# A nanobody against a GNAT family acetyltransferase

The binder covers a patch of helix, strand and loop on a GNAT family acetyltransferase from Eubacteriales. This surface includes a glutamate-rich helix end, a short loop bearing an arginine, and a stretch of strand and loop that mixes hydrophobic and acidic side chains.

Target sequence: MEFTHAFYDALPPEAAAIRQAVFVEEQGFQEEFDAIDRHALHLLLFADGRPVGTLRAFTEDGGTRWHIGRVAVIQSARQLHLGRRMMDLAEAELRRRGAAGIEVSAQCRVQPFYEKCGFTSVGEVYLDEFCPHIRMVKEL

Starting nanobody (VHH) sequence: EVQLVESGGGLVQPGRSLTLSCAASGFTISDYIMGWYRQAPGKQRELVAAIENDAAAYADSVKGRFTISRDNAKNSIYLQMNSLRPEDTALYYCAAKQFLRAEMYWGQGTQVTVSS

Predicted structure:
């Protein structure tokens, strides 16, 4: 199985489709797409040419601190540890762009995943819709 | 059949405390996000608190006064409501949702009335 990837300056239809399936249809989030999508860097991960995962990254301070979110892998590919692969690809790209740090708003259930990616939690647990979340950060 | 049954509502004076209970049947709560919503007369239903595993979070309006907890052995969750205010008057609903599933399950509700 061969993996390829690409970064996009606008939300590709394939990334929108993955996010619709994972966050809206599976998880029930009601407000998935927003104005940040027009300004974010979007990653698509492909397995044998088929899109299998996506994330977005954006910055509001000119590139020093970036937020990664909307990390999603299609259901049929979740056994392949692709979330870590995508986070590594995004981190490498953000380092090339001069980032000093990354933050995420993580669902608490998957906090251990981000810890293995080198993130640490900051602050208290909060609600994002019916779902407990925690902010996590990684210094680059 | 999935059921959520709330209890513990009632009439209380401002400043007092009340504990709500929600007993679940037909599923094991340890695999679910569990929480409480409330609906005051003439208002939309609003999220009050949610818990998944050991992670609990609250709406700003109740933070510091309400505590959600779970007892997996009794297949139940609780809402400890301290320093109650008239604005907390509402029908309180237990809710449940599986991680990675959109479906929400709801109880019938228990009325809490905070009045002098």
């Amino acid at each position: 199985m061969e993996f390829t990837h690409a970064f996009y300056d606008a939300l590709p239809p394939e990334a929108a489709a993955i996010r619709q399936a994972v966050f809206v249809e599976e998880q029930g989030f009601q407000e998935e797409f927003d104005a940040i999508d027009r300004h974010a860097l979007h990653l698509l991960l492909f397995a044998d040419g088929r899109p299998v995962g996506t994330l977005r990254a954006f910055t509001e301070d000119g590139g020093t601190r970036w937020h990664i979110g909307r990390v999603a892998v299609i259901q049929s590919a979740r056994q392949l540890h692709l979330g870590r692969r995508m986070m590594d690809l995004a981190e490498a790209e953000l380092r090339r762009r001069g980032a000093a740090g990354i933050e995420v708003s993580a669902q608490c259930r998957v906090q251990p995943f981000y810890e293995k990616c080198g993130f640490t939690s900051v602050g208290e647990v909060y609600l994002d819709e019916f779902c407990p979340h925690i902010r996590m950060v990684k210094e680059l | 059949e999935v059921q959520l049954v709330e209890s513990g509502g009632g009439l209380v004076q401002p400043g007092r405390s009340l504990t709500l209970s929600c007993a679940a049947s037909g599923f094991t709560i340890s695999d679910y996000i569990m929480g409480w919503y409330r609906q005051a007369p003439g208002k939309q239903r609003e999220l009050v608190a949610a818990i998944e595993n050991d992670a609990a979070a609250y709406a700003d309006s109740v933070k510091g006064r309400f505590t959600i907890s779970r007892d997996n052995a009794k297949n139940s969750i609780y809402l400890q409501m301290n320093s109650l205010r008239p604005e907390d008057t509402a029908l309180y609903y237990c809710a449940a949702k599986q991680f990675l599933r959109a479906e929400m399950y709801w109880g019938q509700g228990t009325q809490v009335t905070v009045s002098s």

The structures and binding effects here are presumably reasonable guesses made by computation, and none has been measured. Numbering is sequential along each chain and follows no antibody scheme. Residues belong to the binder unless marked as the target's.

In the starting design, Ile33, Tyr37, Leu47, Ala50, Ala95, Lys97 and Met104 surround target Phe130. Glu52 forms a salt bridge with target Arg109, and the CDR3 backbone hydrogen bonds to that of target Glu26. Each variant is built on the incumbent, the best design so far, and compared with it.

## CDR1, CDR3 and the target's helix end

What happens with Tyr32 to Trp in CDR1 and Arg101 to Gly in CDR3?

Prediction: The pair outperforms the start in silico and becomes the incumbent. Position 32 has no steady target contact in either form, and Gly101 keeps the backbone hydrogen bond to target Glu26. Phe99 replaces Leu100 against target Gln27, while Ala102 loses its backbone bond to target Glu26. These shifts do not explain the gain, and neither mutation can be credited alone.

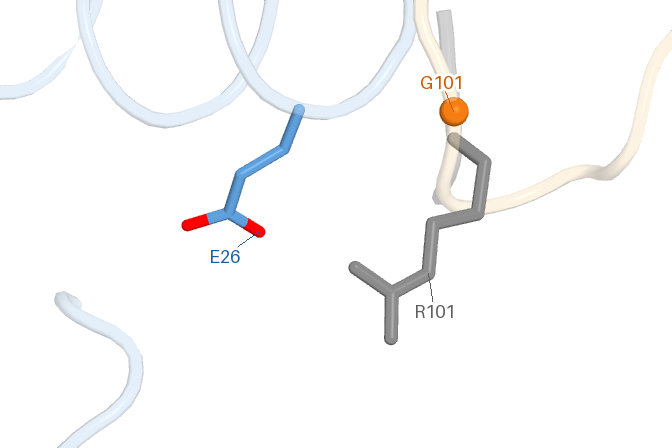
Arg101 to Gly beside target Glu26, with the old side chain in gray, the new residue in orange and the target in blue. Each close-up shows one of several predicted models, with close polar atoms joined by dashes; some don't hold up in repeat predictions, and the text doesn't count them.

How does Met34 to Thr in CDR1 fare alongside Lys97 to Asp in CDR3?

Prediction: Binding is predicted to diminish sharply. Lys97 lies against target Phe130 and hydrogen bonds to the backbone of target Gln27, whereas Met34 only grazes that ring. The variant cannot be placed reliably on the target. Losing lysine's reach and hydrogen bond donor is a plausible cause, though Thr34 may contribute.

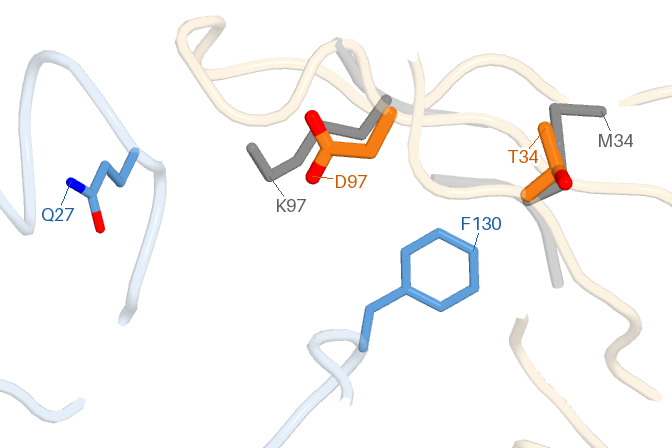
Lys97 to Asp and Met34 to Thr, with target Gln27 and Phe130.

What about Ile33 to Tyr in CDR1, combined with Phe99 to Asp in CDR3?

Prediction: This variant underperforms in silico. Tyr33 keeps isoleucine's contact with target Phe130, reaches target Cys131 and Pro132, and hydrogen bonds to target Arg109. However, Asp99 gives up phenylalanine's packing against target Gln27 and Arg109, and Glu52 loses its salt bridge. The losses appear to outweigh the gains.

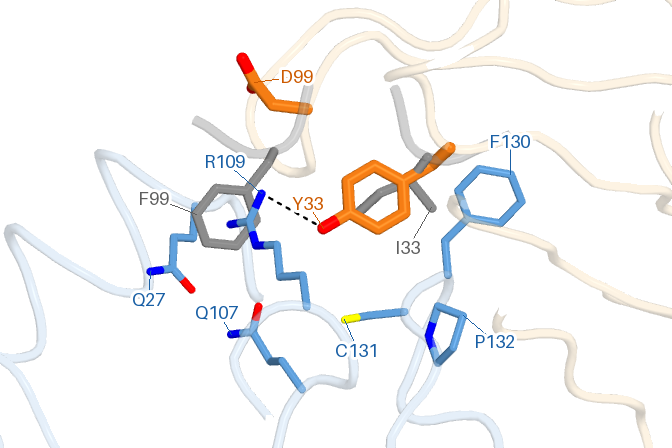
Ile33 to Tyr and Phe99 to Asp, with target Gln27, Arg109, Phe130, Cys131 and Pro132.

What does Met34 to Gln do on its own?

Prediction: It is predicted to diminish binding. Both side chains merely brush target Phe130, so the contacts offer no explanation. This position usually faces a nanobody's core, where a polar amide may fit less well than methionine.

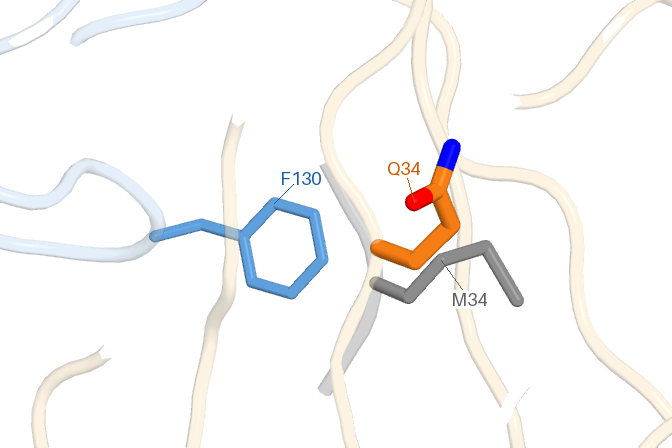
Met34 to Gln near target Phe130.

Where does Glu52 to Gln in CDR2 lead when paired with Ala102 to His in CDR3?

Prediction: In silico, the pair underperforms the incumbent. Gln52 still rests against target Arg109 and Pro132 but, being neutral, forms no salt bridge. Where Ala102 only skims the helix end, His102 packs against target Glu25 and bonds to its backbone. The missing charge may be responsible, but the mutations are not separated here.

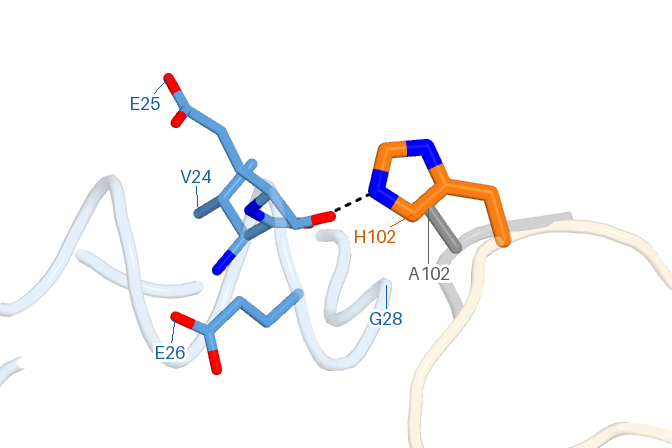
Ala102 to His beside target Val24, Glu25, Glu26 and Gly28.

## Around the target's Arg109 loop

What follows from Ala55 to Trp in CDR2?

Prediction: The mutation is predicted to boost binding, and it is carried forward. In the incumbent, Ala55 packs only against target Cys108, while Trp55 spans target Cys108, Arg109 and Val125. The broad indole probably buries surface that a methyl group leaves exposed.

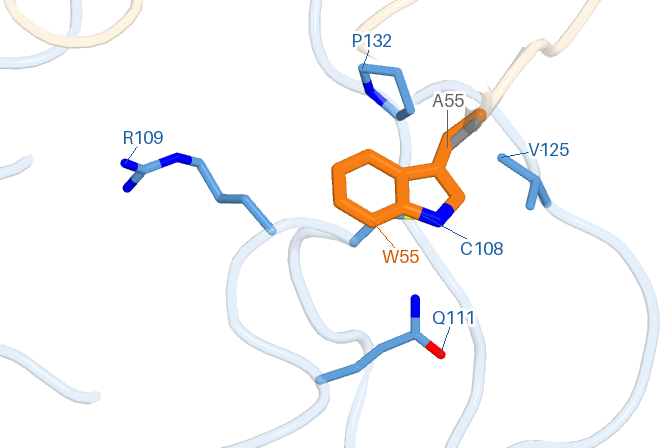
Ala55 to Trp with target Cys108, Arg109, Gln111, Val125 and Pro132.

And Glu52 to Asp, which keeps the charge on a shorter side chain?

Prediction: This variant outperforms in silico and takes over as incumbent. Asp52 retains the salt bridge to target Arg109 and the contact with target Pro132, though it no longer packs against the arginine. The backbone of Asp31 now hydrogen bonds to that arginine too. Leu100 replaces Phe99 at target Gln27, and Ala102 regains its backbone bond to target Glu26. The shorter acid may let the neighbouring loops settle more closely.

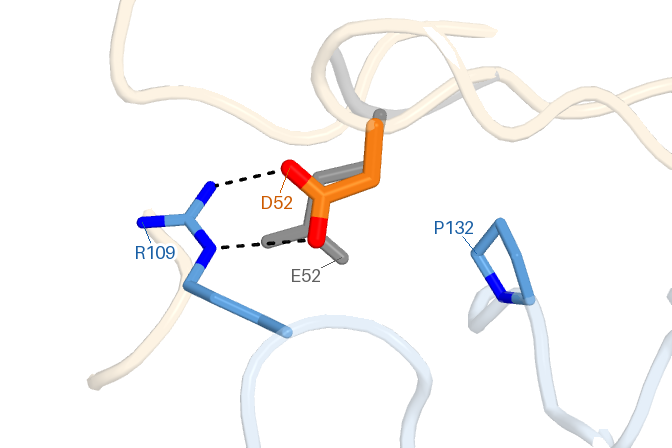
Glu52 to Asp with target Arg109 and Pro132.

How does Ile33 to Tyr behave alone, on this new incumbent?

Prediction: It underperforms in silico. Beyond isoleucine's contact with target Phe130, tyrosine adds hydrogen bonds to target Gln107 and Arg109 and packing against target Cys131 and Pro132. Ala57 also reaches that proline. Yet Asp52 loses its salt bridge and proline contact, and Asp31 loses its bond to the arginine. The ring seems to displace interactions worth more than those it brings.

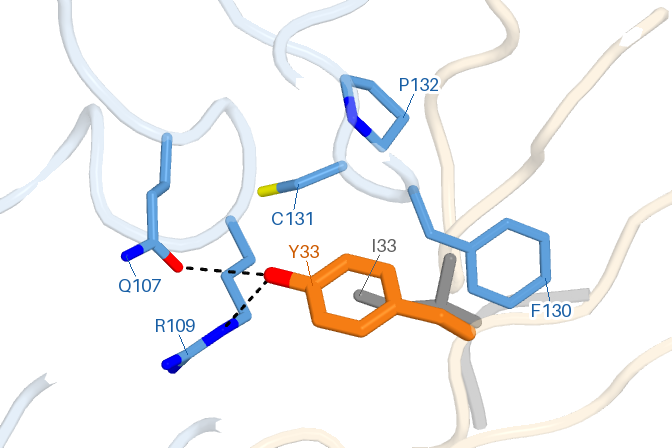
Ile33 to Tyr among target Gln107, Arg109, Phe130, Cys131 and Pro132.

## Along the target from Leu127 to Pro132

What is the effect of Tyr58 to Phe in CDR2?

Prediction: Computed binding is essentially unchanged, so Tyr58 stays. Either ring makes only glancing contact with target Leu127, which suggests that the hydroxyl does little at the interface.

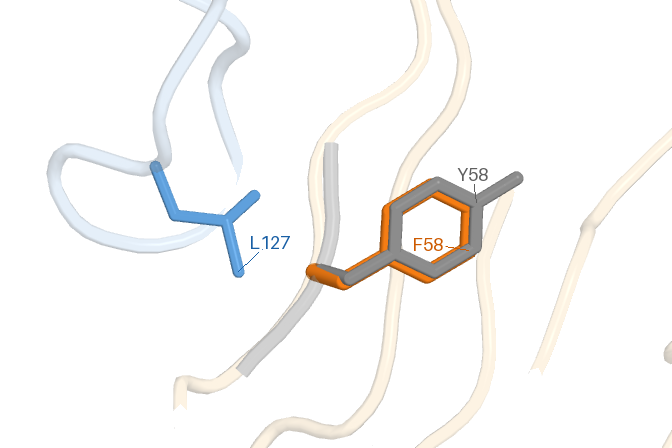
Tyr58 to Phe near target Leu127.

What does Ile33 to Phe, a ring without tyrosine's hydroxyl, bring?

Prediction: It is predicted to diminish binding. Phe33 keeps the contact with target Phe130 and adds target Arg109 and Cys131, but Asp31 loses its bond to the arginine. Phe99 leaves target Gln107 and takes Leu100's place at target Gln27. Since both aromatic replacements disturb their neighbours, bulk is a likelier problem than the hydroxyl.

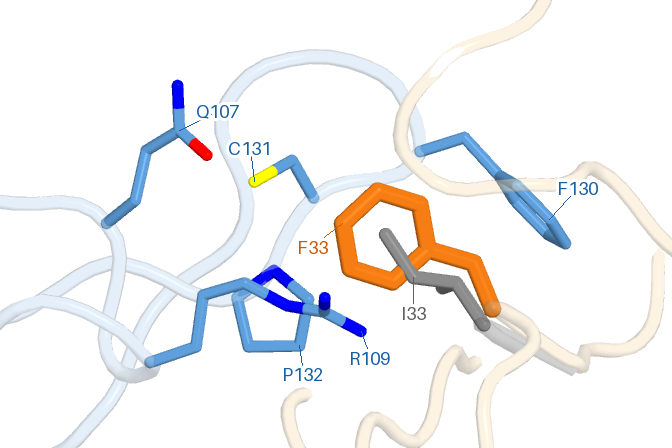
Ile33 to Phe among target Gln107, Arg109, Phe130, Cys131 and Pro132.

How does the interface respond to Ala59 to Asp in CDR2?

Prediction: The variant runs about level with the incumbent in silico and is not kept. Alanine and aspartate alike scarcely reach target Leu127, so the new charge probably remains in water.

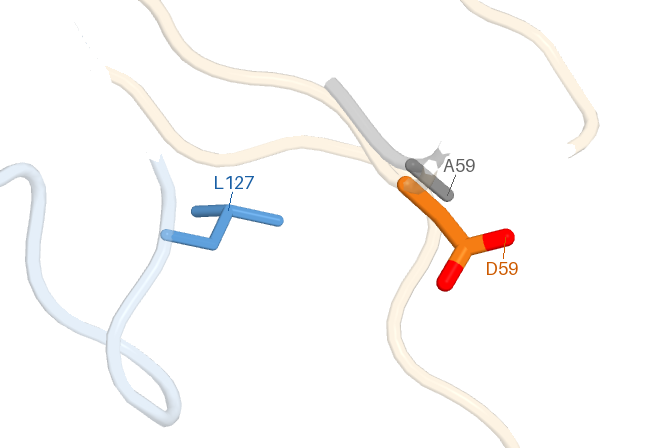
Ala59 to Asp near target Leu127.

## CDR3 and CDR2 across the site

What comes of Gly101 to Ala in CDR3?

Prediction: Modelled binding holds steady, and the incumbent keeps Gly101. Glycine's backbone hydrogen bond to target Glu26 gives way to faint contact with target Glu26 and Gln27. That particular bond appears dispensable.

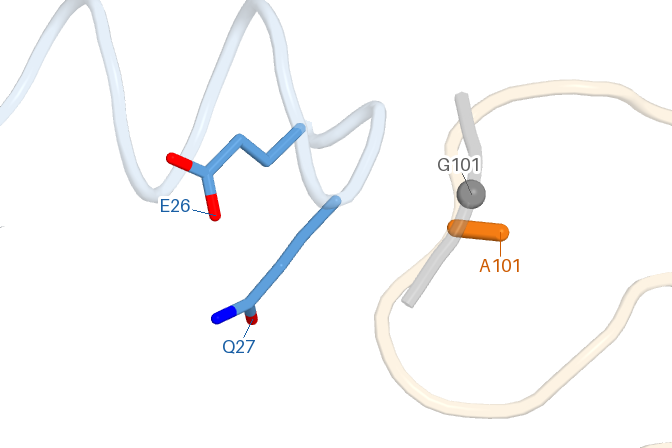
Gly101 to Ala beside target Glu26 and Gln27.

What about Phe99 to Lys in the same loop?

Prediction: The variant underperforms by a wide margin in silico. Phe99 lies against target Gln107 and Arg109, while the lysine variant has no dependable bound arrangement. A flat ring suits the planar groups of glutamine and arginine, whereas lysine would put a positive charge beside another.

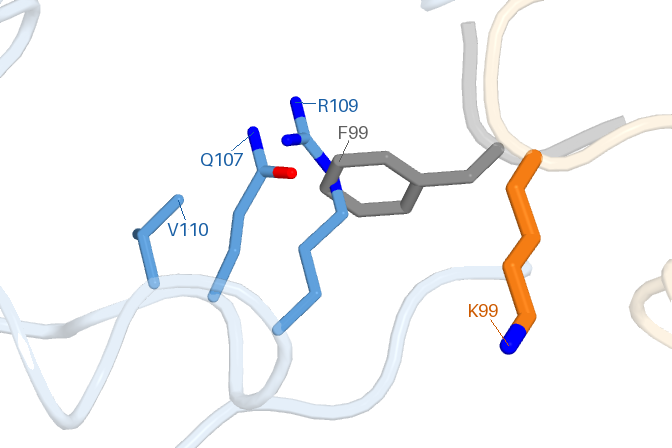
Phe99 to Lys with target Gln107, Arg109 and Val110.

How does Asp52 to Thr in CDR2 compare with the incumbent?

Prediction: It is predicted to diminish binding greatly. Asp52 pairs with target Arg109 and touches target Pro132, but with threonine the binder's placement becomes uncertain. Loss of the negative charge is the likely reason, consistent with the earlier variant containing Gln52.

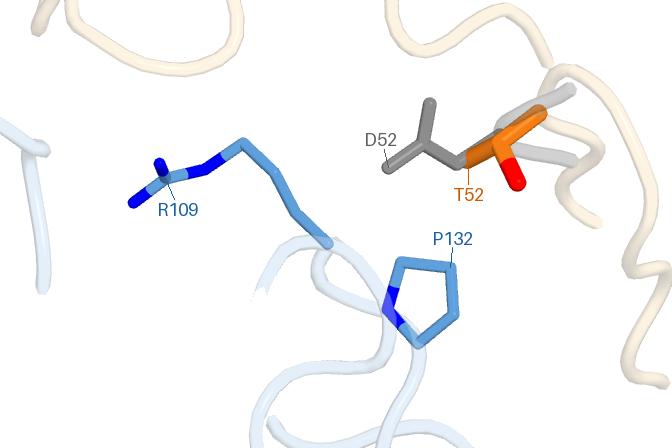
Asp52 to Thr with target Arg109 and Pro132.

What happens when Ala50 to Leu in CDR2 accompanies Ala102 to Trp in CDR3?

Prediction: Together they underperform severely in silico. Ala50 sits against target Phe130, and Ala102 bonds to the backbone of target Glu26. With both enlarged, no trustworthy complex emerges. Crowding at either site could be the cause.

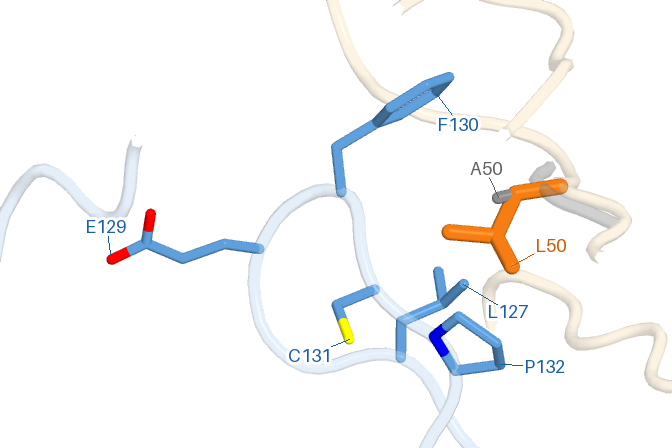
Ala50 to Leu with target Leu127, Glu129, Phe130, Cys131 and Pro132.

Where does Tyr58 to Lys leave the design?

Prediction: It roughly matches the incumbent in silico and is set aside. Like tyrosine, lysine only grazes target Leu127, although Ile33 picks up a contact with target Cys131. Tolerance of both phenylalanine and lysine suggests a peripheral position.

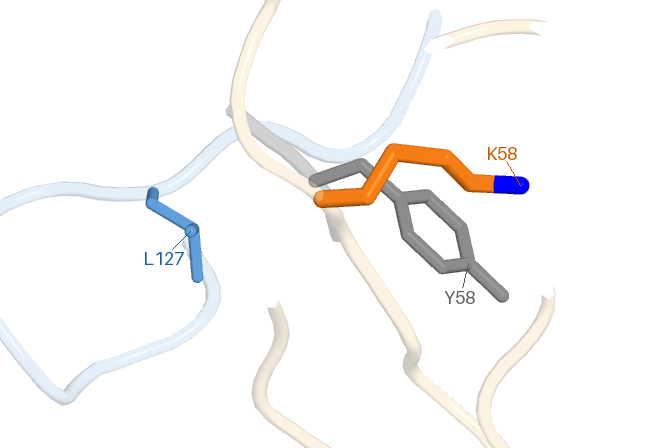
Tyr58 to Lys near target Leu127.

What does Ala102 to Gln do by itself?

Prediction: Binding is predicted to diminish. Gln102 hydrogen bonds to the backbone of target Val24 and Glu25 and packs against target Glu25 and Gly28. In exchange, alanine's backbone bond to target Glu26 disappears, as does Leu100's contact with target Gln27. The longer side chain may shift CDR3 out of a better fit.

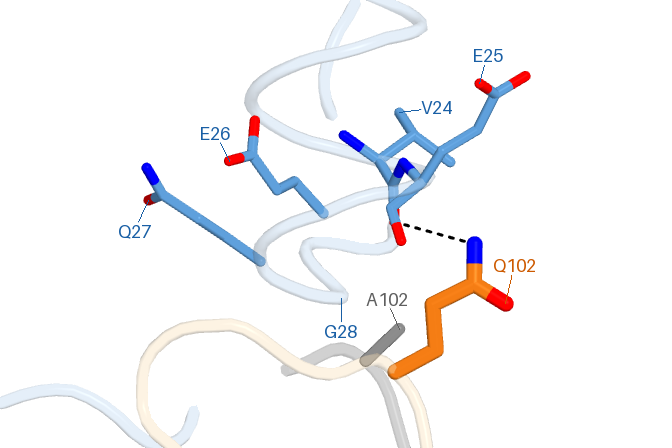
Ala102 to Gln beside target Val24, Glu25, Glu26, Gln27 and Gly28.

How does Ala50 to Asp fare in CDR2?

Prediction: This variant underperforms heavily in silico. Asp50 keeps alanine's contact with target Phe130 and adds target Pro132. Meanwhile, Lys97 loses its bond to target Gln27, and Phe99 leaves target Gln107 and Arg109. Burying a carboxylate beside a hydrophobic ring is probably costly, and the disturbance seems to spread to CDR3.

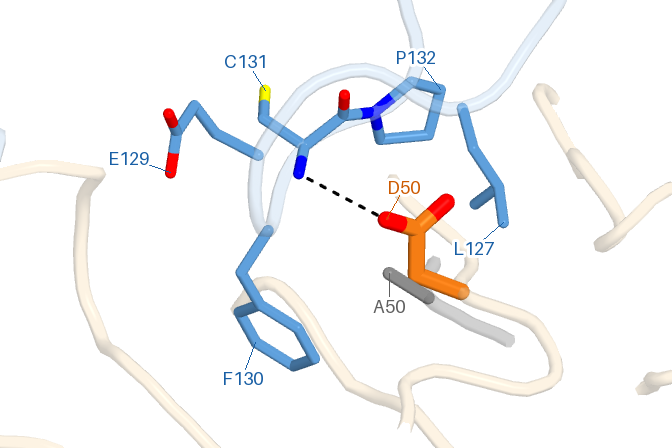
Ala50 to Asp with target Leu127, Glu129, Phe130, Cys131 and Pro132.

## The whole interface

The best design of the series carries Tyr32 to Trp, Glu52 to Asp, Ala55 to Trp and Arg101 to Gly. It far outperforms the start in silico, and its interface is predicted with confidence.

Its sequence: EVQLVESGGGLVQPGRSLTLSCAASGFTISDWIMGWYRQAPGKQRELVAAIDNDWAAYADSVKGRFTISRDNAKNSIYLQMNSLRPEDTALYYCAAKQFLGAEMYWGQGTQVTVSS

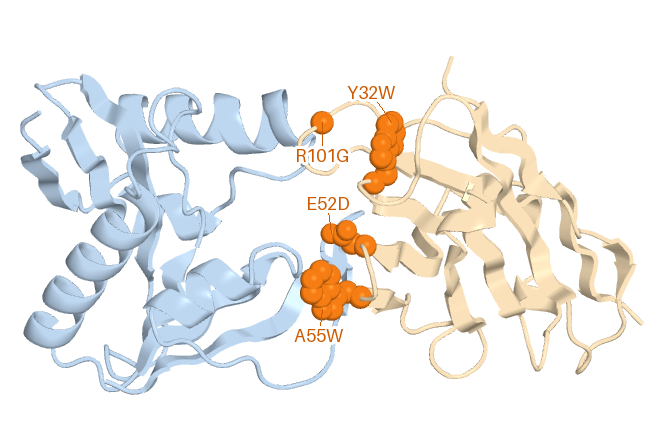
The final complex, with the target in pale blue, the binder in pale orange and the side chains that differ from the start as orange spheres.

What does this target want from a binder? The predictions favor a snug, largely nonpolar pocket for target Phe130, with isoleucine at 33 and a small alanine at 50. Tyr37, Leu47, Ala95 and Met104 also line it, though no variant tests them, and Lys97 links it to the target's helix end. Around target Arg109, the predictions favor an acid at 52, preferably aspartate, with broad aromatic side chains at 55 and 99. At the helix end they favor a small residue at 102, whose backbone meets that of target Glu26.

Positions 58, 59 and 101 tolerate the replacements tried, while Trp32 and Gly101 improve on the start only as a pair. The predictions disfavor aromatic rings at 33, polar residues at 34, an acid at 50, a neutral residue at 52, charge at 99 and bulk at 102. Extra contacts are not enough in themselves: at 33 and 102, new ones come at the expense of existing ones, and predicted binding falls.